# A nanobody against a DUF1488 family protein

The target is a DUF1488 family protein from Hyphomicrobiales.

Target sequence: MATNPPSDETAAPRFVDCWVSREWRFTLGLDRRTGGRFLSTPVSGAMSAAEFEAYFAISAEEYDRFRADPAAAGPLLELCRLGRADDRRIPENVT

Starting nanobody, numbered sequentially along the chain: QVQLAESGGGLVQPGGSLRLSCSASGGISKIYAMGWYRQAPGKQRELVASILLSSSGITNYADSVKGRFTISRDNVEKRVYLEMNNLKPEDTAVYYCNALSNSAEYWGQGTQVTVSS

Backbone model:
Amino acid sequence: MATNPPSDETAAPRFVDCWVSREWRFTLGLDRRTGGRFLSTPVSGAMSAAEFEAYFAISAEEYDRFRADPAAAGPLLELCRLGRADDRRIPENVT
Amino acid sequence: QVQLAESGGGLVQPGGSLRLSCSASGGISKIYAMGWYRQAPGKQRELVASILLSSSGITNYADSVKGRFTISRDNVEKRVYLEMNNLKPEDTAVYYCNALSNSAEYWGQGTQVTVSS
Repeated sequence: MATNPPSDETAAPRFVDCWVSREWRFTLGLDRRTGGRFLSTPVSGAMSAAEFEAYFAISAEEYDRFRADPAAAGPLLELCRLGRADDRRIPENVT
Repeated sequence: QVQLAESGGGLVQPGGSLRLSCSASGGISKIYAMGWYRQAPGKQRELVASILLSSSGITNYADSVKGRFTISRDNVEKRVYLEMNNLKPEDTAVYYCNALSNSAEYWGQGTQVTVSS
């Protein structure tokens, strides 16, 4: 019946991927809800072997540095994967 | 459930300064970010600045205010400040405090900032 595609297309994605490091397995981007930058990377749940993408806030300086030198993200990536970066963790769901 | 209270707006001459304050109260334990948006007549609401309330304290600014505005916070009371320096007529707008939780987004009622000779 009558479709209303504009409503789906006006719900712009919150996280906008800007750049990907395949070697270090992370993505850099923009969180449109806060205007901030993020680093995302696959992490594992405590009781699951399956990985899921988790999002972590980073500063504009960190974004520029990791973009220029992805290896510099190594220490942060280790904290993310060990579950020790909750101070940066961005909630993905509002409800 | 979360209530946001802004203060500090007013009339100021170009080149002047103002400091906005916003406090959050109520069910505030899950608020992870706060910030300021502004809306001028006939324009869309735009982000001015944001700050994370975690120990990371990461801030972000709109390009139009970088170097002139500073956001800061008081972690203990879920309060944020916006120090606005070198104000220009184009900064005239209603400024809204915003807070983000895992489940919701909260807005204050707004405070008017007018920069005029």

All structures and binding effects described here come from computational predictions of the interface, not from measurements.

## The CDR1 and CDR3 contacts

The first variant, Y32H in the binder's CDR1, is a predicted step backward in binding from the starting design. The binder's Y32 hydrogen-bonds to target R14 and rests against target P91, whereas with histidine the complex cannot be modelled reliably. The smaller ring may not maintain those contacts in this setting, though there is no trustworthy structure to check. The starting design remains the baseline, meaning the best design so far, on which each new change is made.

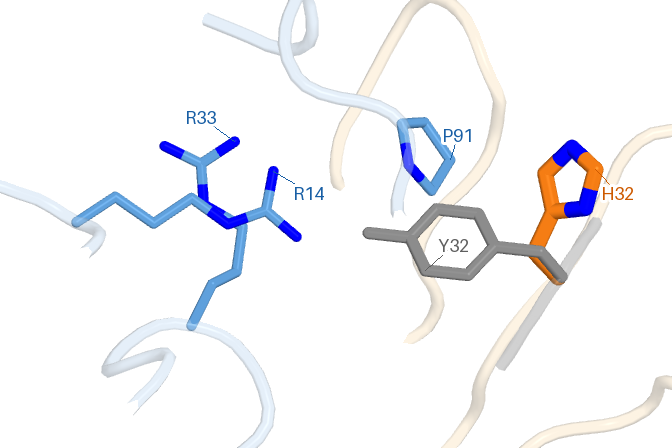
Y32H near target R14, R33 and P91, with the old side chain in gray, the new one in orange and target residues in blue. Only one of the repeated predictions is pictured each time, with dashes for its possible hydrogen bonds; some don't hold up in repeat predictions, and the text doesn't count them.

S103T, in CDR3, is expected to leave the strength of the complex about the same. Serine only grazes target V94 and T95, and threonine makes no consistent contact, so its extra methyl group seems to find nothing to engage. Like any variant that merely ties, this one is set aside.

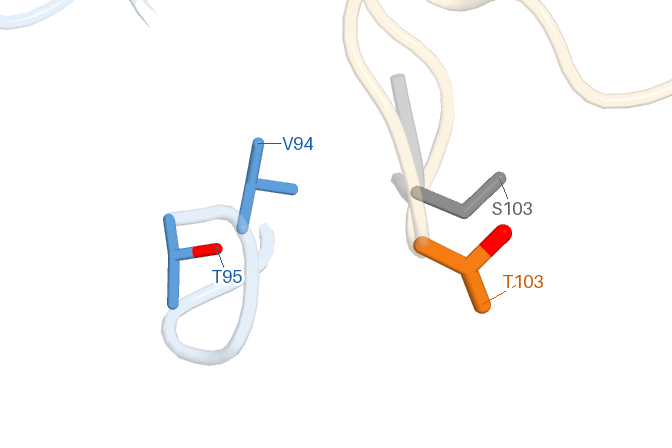
S103T beside target V94 and T95.

L100I, also in CDR3, is likely neutral for binding. Leucine lies against target R33, and isoleucine keeps that contact while also reaching target T34 and V94. Elsewhere, the hydrogen bond from binder Y32 to target R14 disappears. Gain and loss may cancel, which is a reason to inspect the whole interface after even a conservative change.

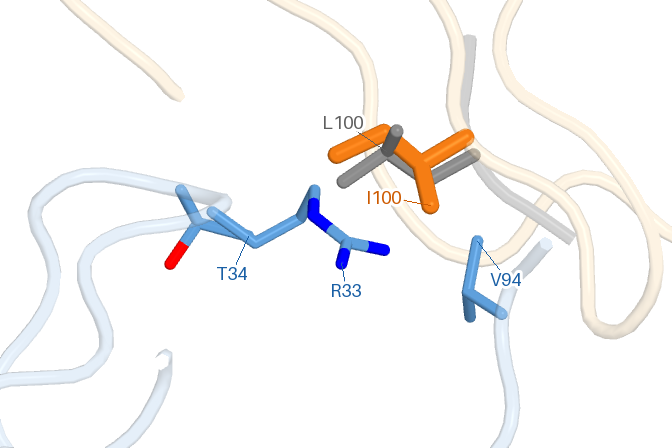
L100I with target R33, T34 and V94.

## Around the three binding loops

Judged against the baseline, L52P in CDR2 confers diminished predicted binding. Leucine only brushes target A57, yet the proline variant has no dependable placement on the target. Proline restricts the backbone and lacks an amide hydrogen, so the cost plausibly comes from distorting the loop more than from losing so slight a contact.

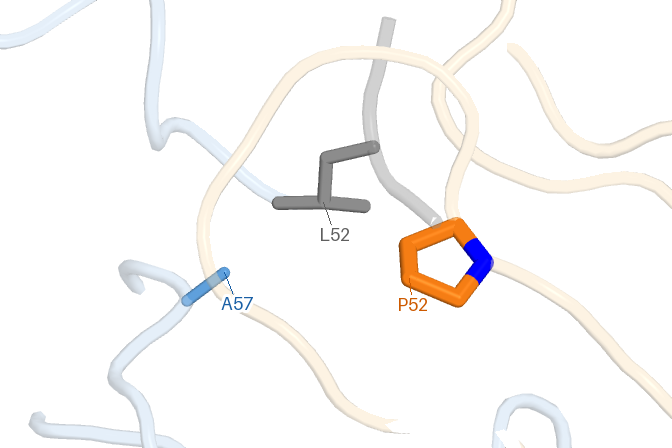
L52P next to target A57.

Were the binder to take on S103I, the expected result would be no real change in binding. Serine's faint contact with target V94 and T95 becomes an equally faint one with V94 alone. A hydrophobic side chain generally helps when it is buried, and this one apparently is not.

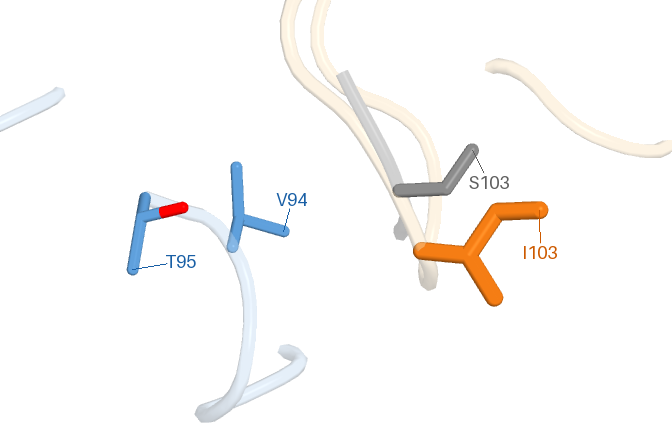
S103I beside target V94 and T95.

Y32L is predicted to be a setback for binding. Tyrosine's hydrogen bond to target R14 and its contact with target P91 give way to a complex too uncertain to interpret. Leucine has neither a polar group nor a flat ring, and aromatic rings often sit well against proline, so either omission could matter.

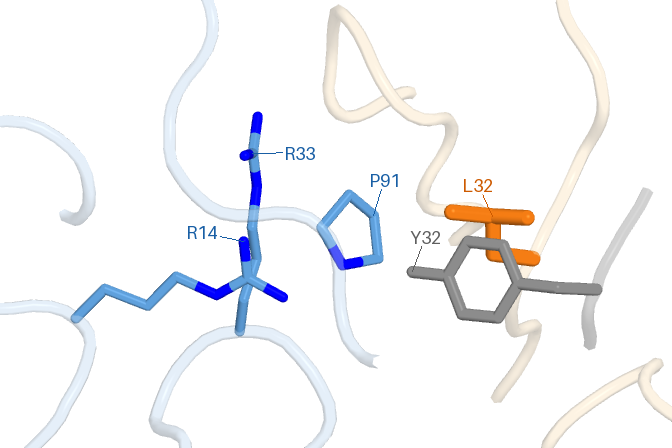
Y32L with target R14, R33 and P91.

I58S, in CDR2, is expected to weaken the complex. The binder's I58 nestles against A57 and I58 of the target (the shared number is a coincidence), and with serine no reliable binding arrangement emerges. A small polar side chain is probably a poor substitute for the hydrocarbon that covers this patch.

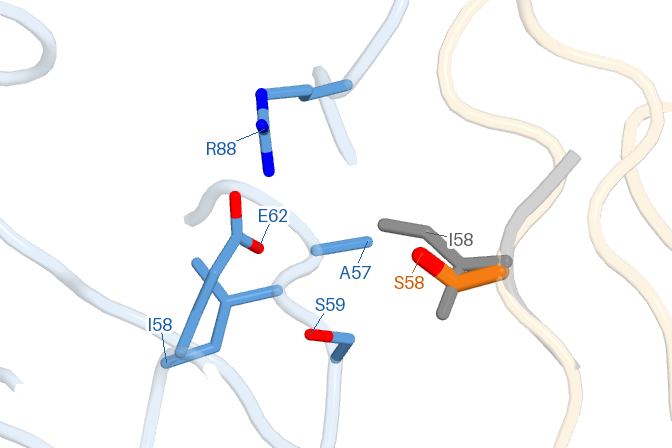
I58S, with the variant laid onto the earlier design's pose, near target A57, I58, S59, E62 and R88.

S55G, also in CDR2, is likely detrimental to binding. Serine has only a glancing contact with target D87, but the glycine variant fails to settle convincingly on the target. That contact hardly explains the result. Glycine may loosen the loop, whose neighboring S54 hydrogen-bonds to the backbone of target D87.

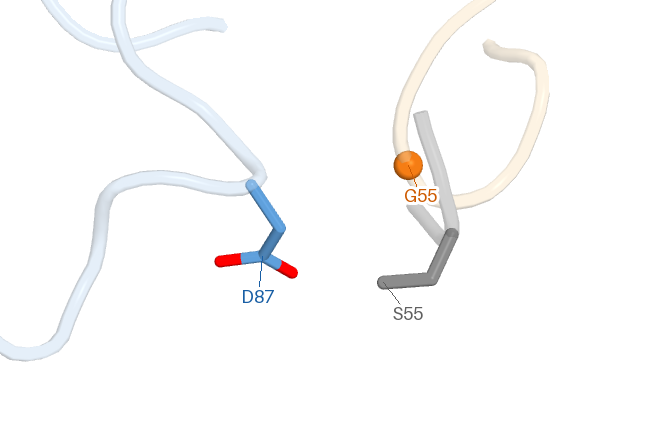
S55G next to target D87.

Compared with the baseline, S103K makes no appreciable difference to predicted binding. Lysine gives up serine's light touch on target V94 and T95 and finds no lasting partner. With polar, hydrophobic and charged replacements all tying, binder position 103 appears to lie outside the working interface.

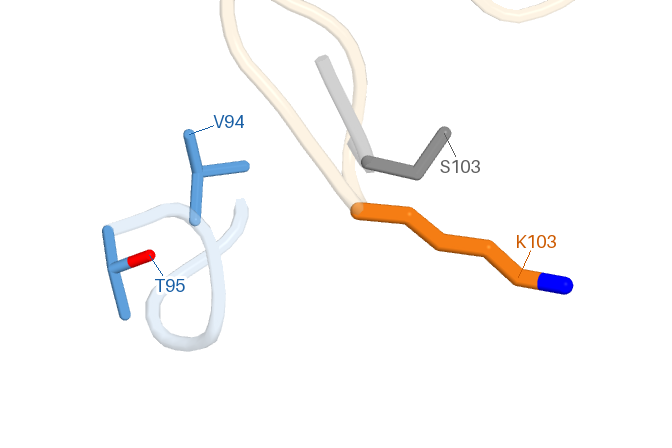
S103K beside target V94 and T95.

With S55P, the predicted result is a loss of binding. Serine's marginal contact with target D87 is again replaced by an uncertain complex. Since both flexible glycine and rigid proline do poorly, this position may matter mainly for the backbone shape it gives CDR2.

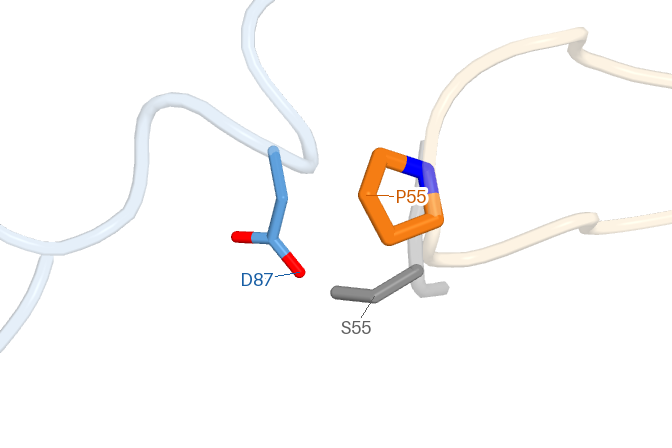
S55P next to target D87.

In terms of modelled binding, Y32F is neither a gain nor a loss. Phenylalanine stays against target P91 but, lacking tyrosine's hydroxyl, loses the hydrogen bond to target R14. That bond therefore looks dispensable here, provided a suitable ring remains against the proline.

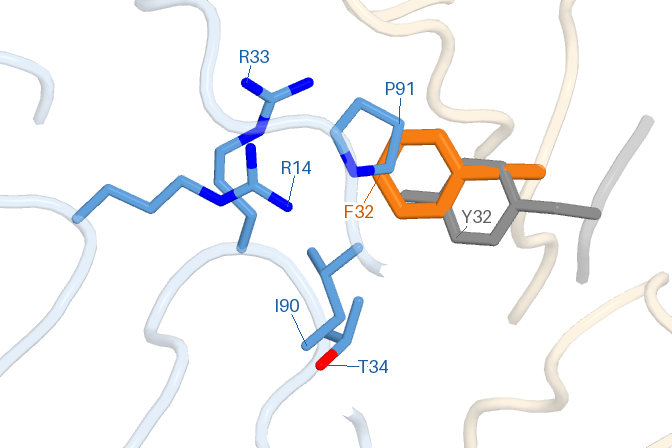
Y32F among target R14, R33, T34, I90 and P91.

S55T is expected to leave the complex about as strong as before. Threonine skims target D87 just as serine does. It has an ordinary backbone and retains a hydroxyl, so its tolerance fits the idea that this position mainly needs to preserve the loop's shape.

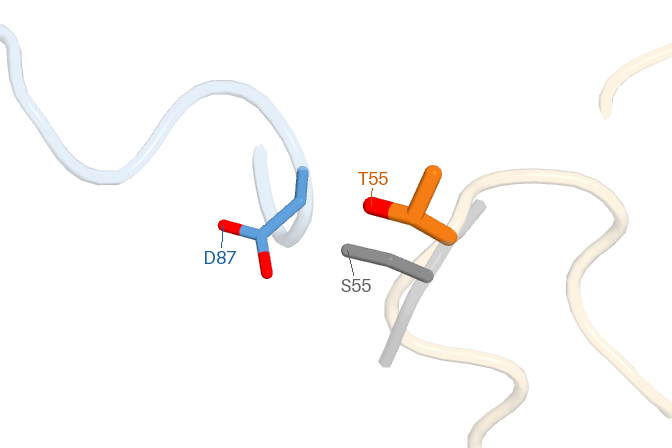
S55T next to target D87.

N102D, in CDR3, is likely to have little effect on binding. Asparagine leans on target P91, while aspartate only just reaches target N93 and V94. The new negative charge forms no salt bridge, and the lost contact seems to have contributed little.

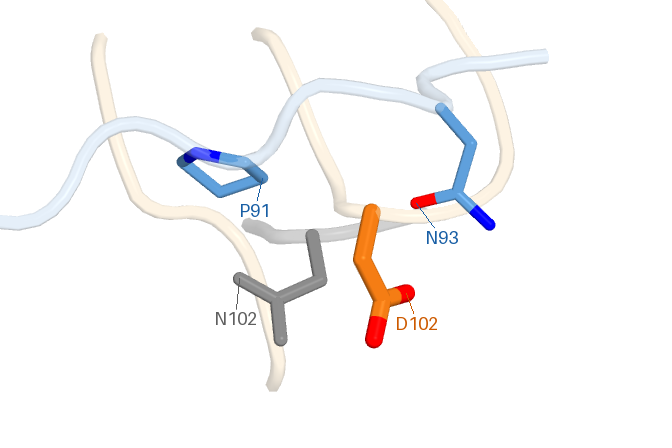
N102D near target P91 and N93.

Set against the baseline, A33W in CDR1 confers no change in predicted binding. Alanine scarcely meets target T34, whereas tryptophan presses against it. However, the binder shifts on the target, and its framework residue N60 loses contact with target G35. The bulky ring may simply trade one contact for another, and the baseline is still the starting design.

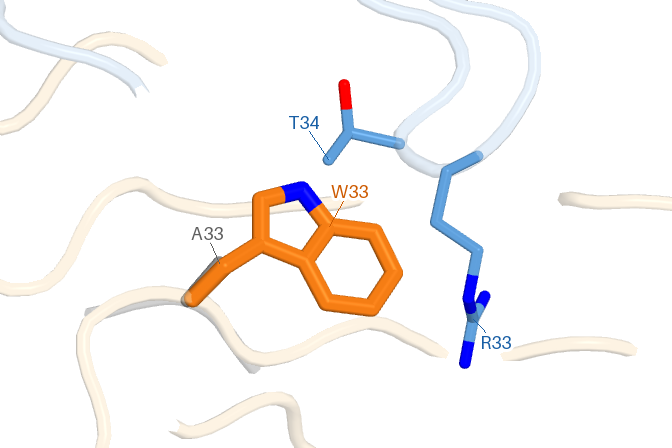
A33W with target R33 and T34.

## CDR2 and the neighboring CDR1

Were the binder to take on L52Y, the predicted result would be improved binding. Where leucine only brushes target A57, tyrosine fits against target T34, A57 and I90 and hydrogen-bonds to target D31 and T34. Its ring apparently fills space that leucine leaves unused, while its hydroxyl finds polar partners. This combination suits a site with both hydrophobic and polar groups, and the variant becomes the new baseline.

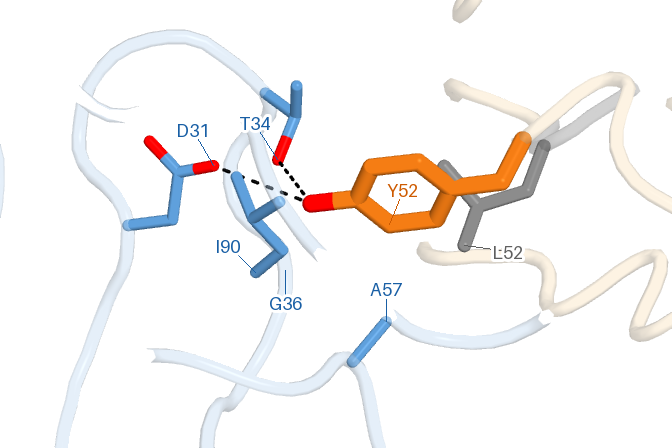
L52Y among target D31, T34, G36, A57 and I90.

Y32H, now made on the baseline carrying Y52, is a predicted improvement in binding. Tyrosine in this baseline hydrogen-bonds to target R14 and lies against target P91 and V94. Histidine keeps the R14 bond and the P91 contact but no longer sits against V94. Over in CDR2, binder S56 gains a backbone-to-backbone hydrogen bond with target D87.

The same change fared worse on the starting design, and the only difference between the backgrounds is L52Y. Perhaps Y52 anchors the binder well enough for a smaller ring at position 32 to let CDR2 settle closer. A change's value can thus depend on what is already present, and H32 is carried forward with Y52.

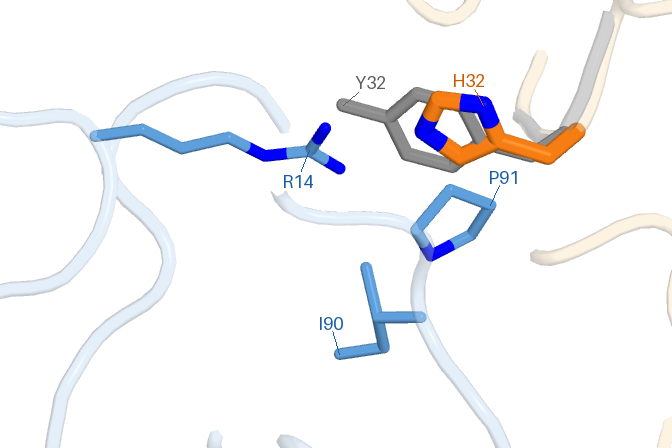
Y32H, with the old binder laid onto the new pose, near target R14, I90 and P91.

I58T is expected to weaken the complex greatly. The binder's isoleucine still covers target A57 and I58, and with threonine no credible complex is found. Threonine keeps isoleucine's branching but is shorter and polar. Together with the serine result, this suggests a need for hydrophobic bulk, even with Y52 and H32 in place. The baseline keeps its isoleucine.

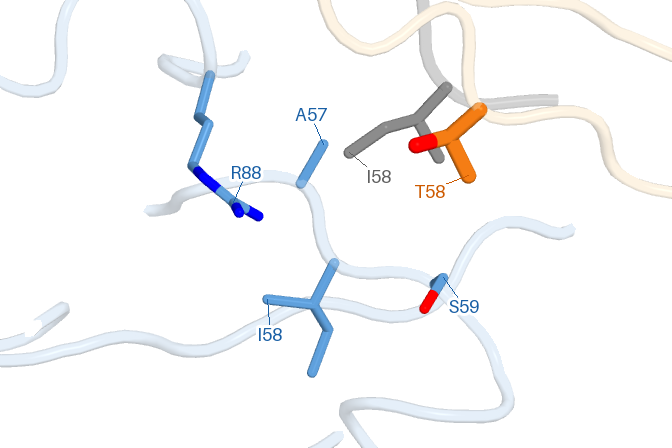
I58T near target A57, I58, S59 and R88.

S56A, in CDR2, is likely beneficial for binding. Serine hydrogen-bonds to the backbone of target D87 through both its own backbone and its side chain. Alanine keeps the backbone bond and tucks against D87 in place of the side-chain bond. Meanwhile, binder S55 gains a backbone-to-backbone hydrogen bond with D87, and binder N60 gains a hydrogen bond to the backbone of target G35. Removing the hydroxyl may let the loop seat more snugly, and the change joins the baseline.

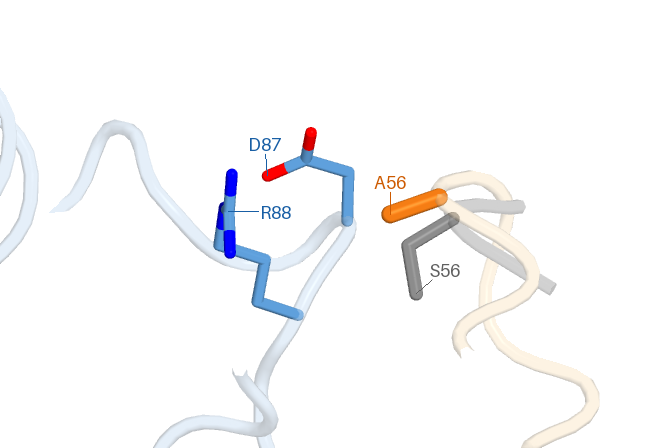
S56A beside target D87 and R88.

## The whole interface

The best design overall combines L52Y, Y32H and S56A. Its interface is modelled with confidence, and its predicted binding is far better than that of the starting nanobody.

Final sequence: QVQLAESGGGLVQPGGSLRLSCSASGGISKIHAMGWYRQAPGKQRELVASIYLSSAGITNYADSVKGRFTISRDNVEKRVYLEMNNLKPEDTAVYYCNALSNSAEYWGQGTQVTVSS

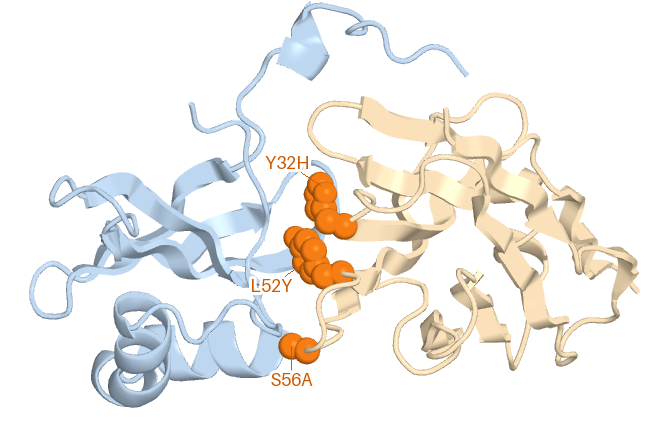
The final complex, with the target in pale blue, the binder in pale orange and the side chains that differ from the start as orange spheres.

The predictions favor a binder built around CDR2. Position 52 does best with tyrosine, whose ring meets target T34, A57 and I90 and which hydrogen-bonds to target D31 and T34. Position 58 favors hydrophobic isoleucine over target A57 and I58. Binder residues 54 to 56 hold the backbone of target D87, with serine or threonine tolerated at 55 and alanine preferred to serine at 56. In CDR1, position 32 favors a ring against target P91, with histidine preferred to tyrosine only once Y52 is present.

Several supporting contacts were never varied, so their importance is untested. Binder Y37, S50 and N60 hydrogen-bond to the backbones of target R33, T34 and G35, respectively, and binder E105 forms a salt bridge with target R33. That arginine also meets binder position 100, where leucine and isoleucine serve about equally.

The predictions argue against proline at binder position 52, glycine or proline at 55, small polar residues at 58 and leucine at 32. Tryptophan at 33, aspartate at 102 and the replacements tried at 103 offer no expected gain. What they favor is filling the mixed polar and hydrophobic site around target T34 while preserving the shape of CDR2 and its hydrophobic contact at position 58.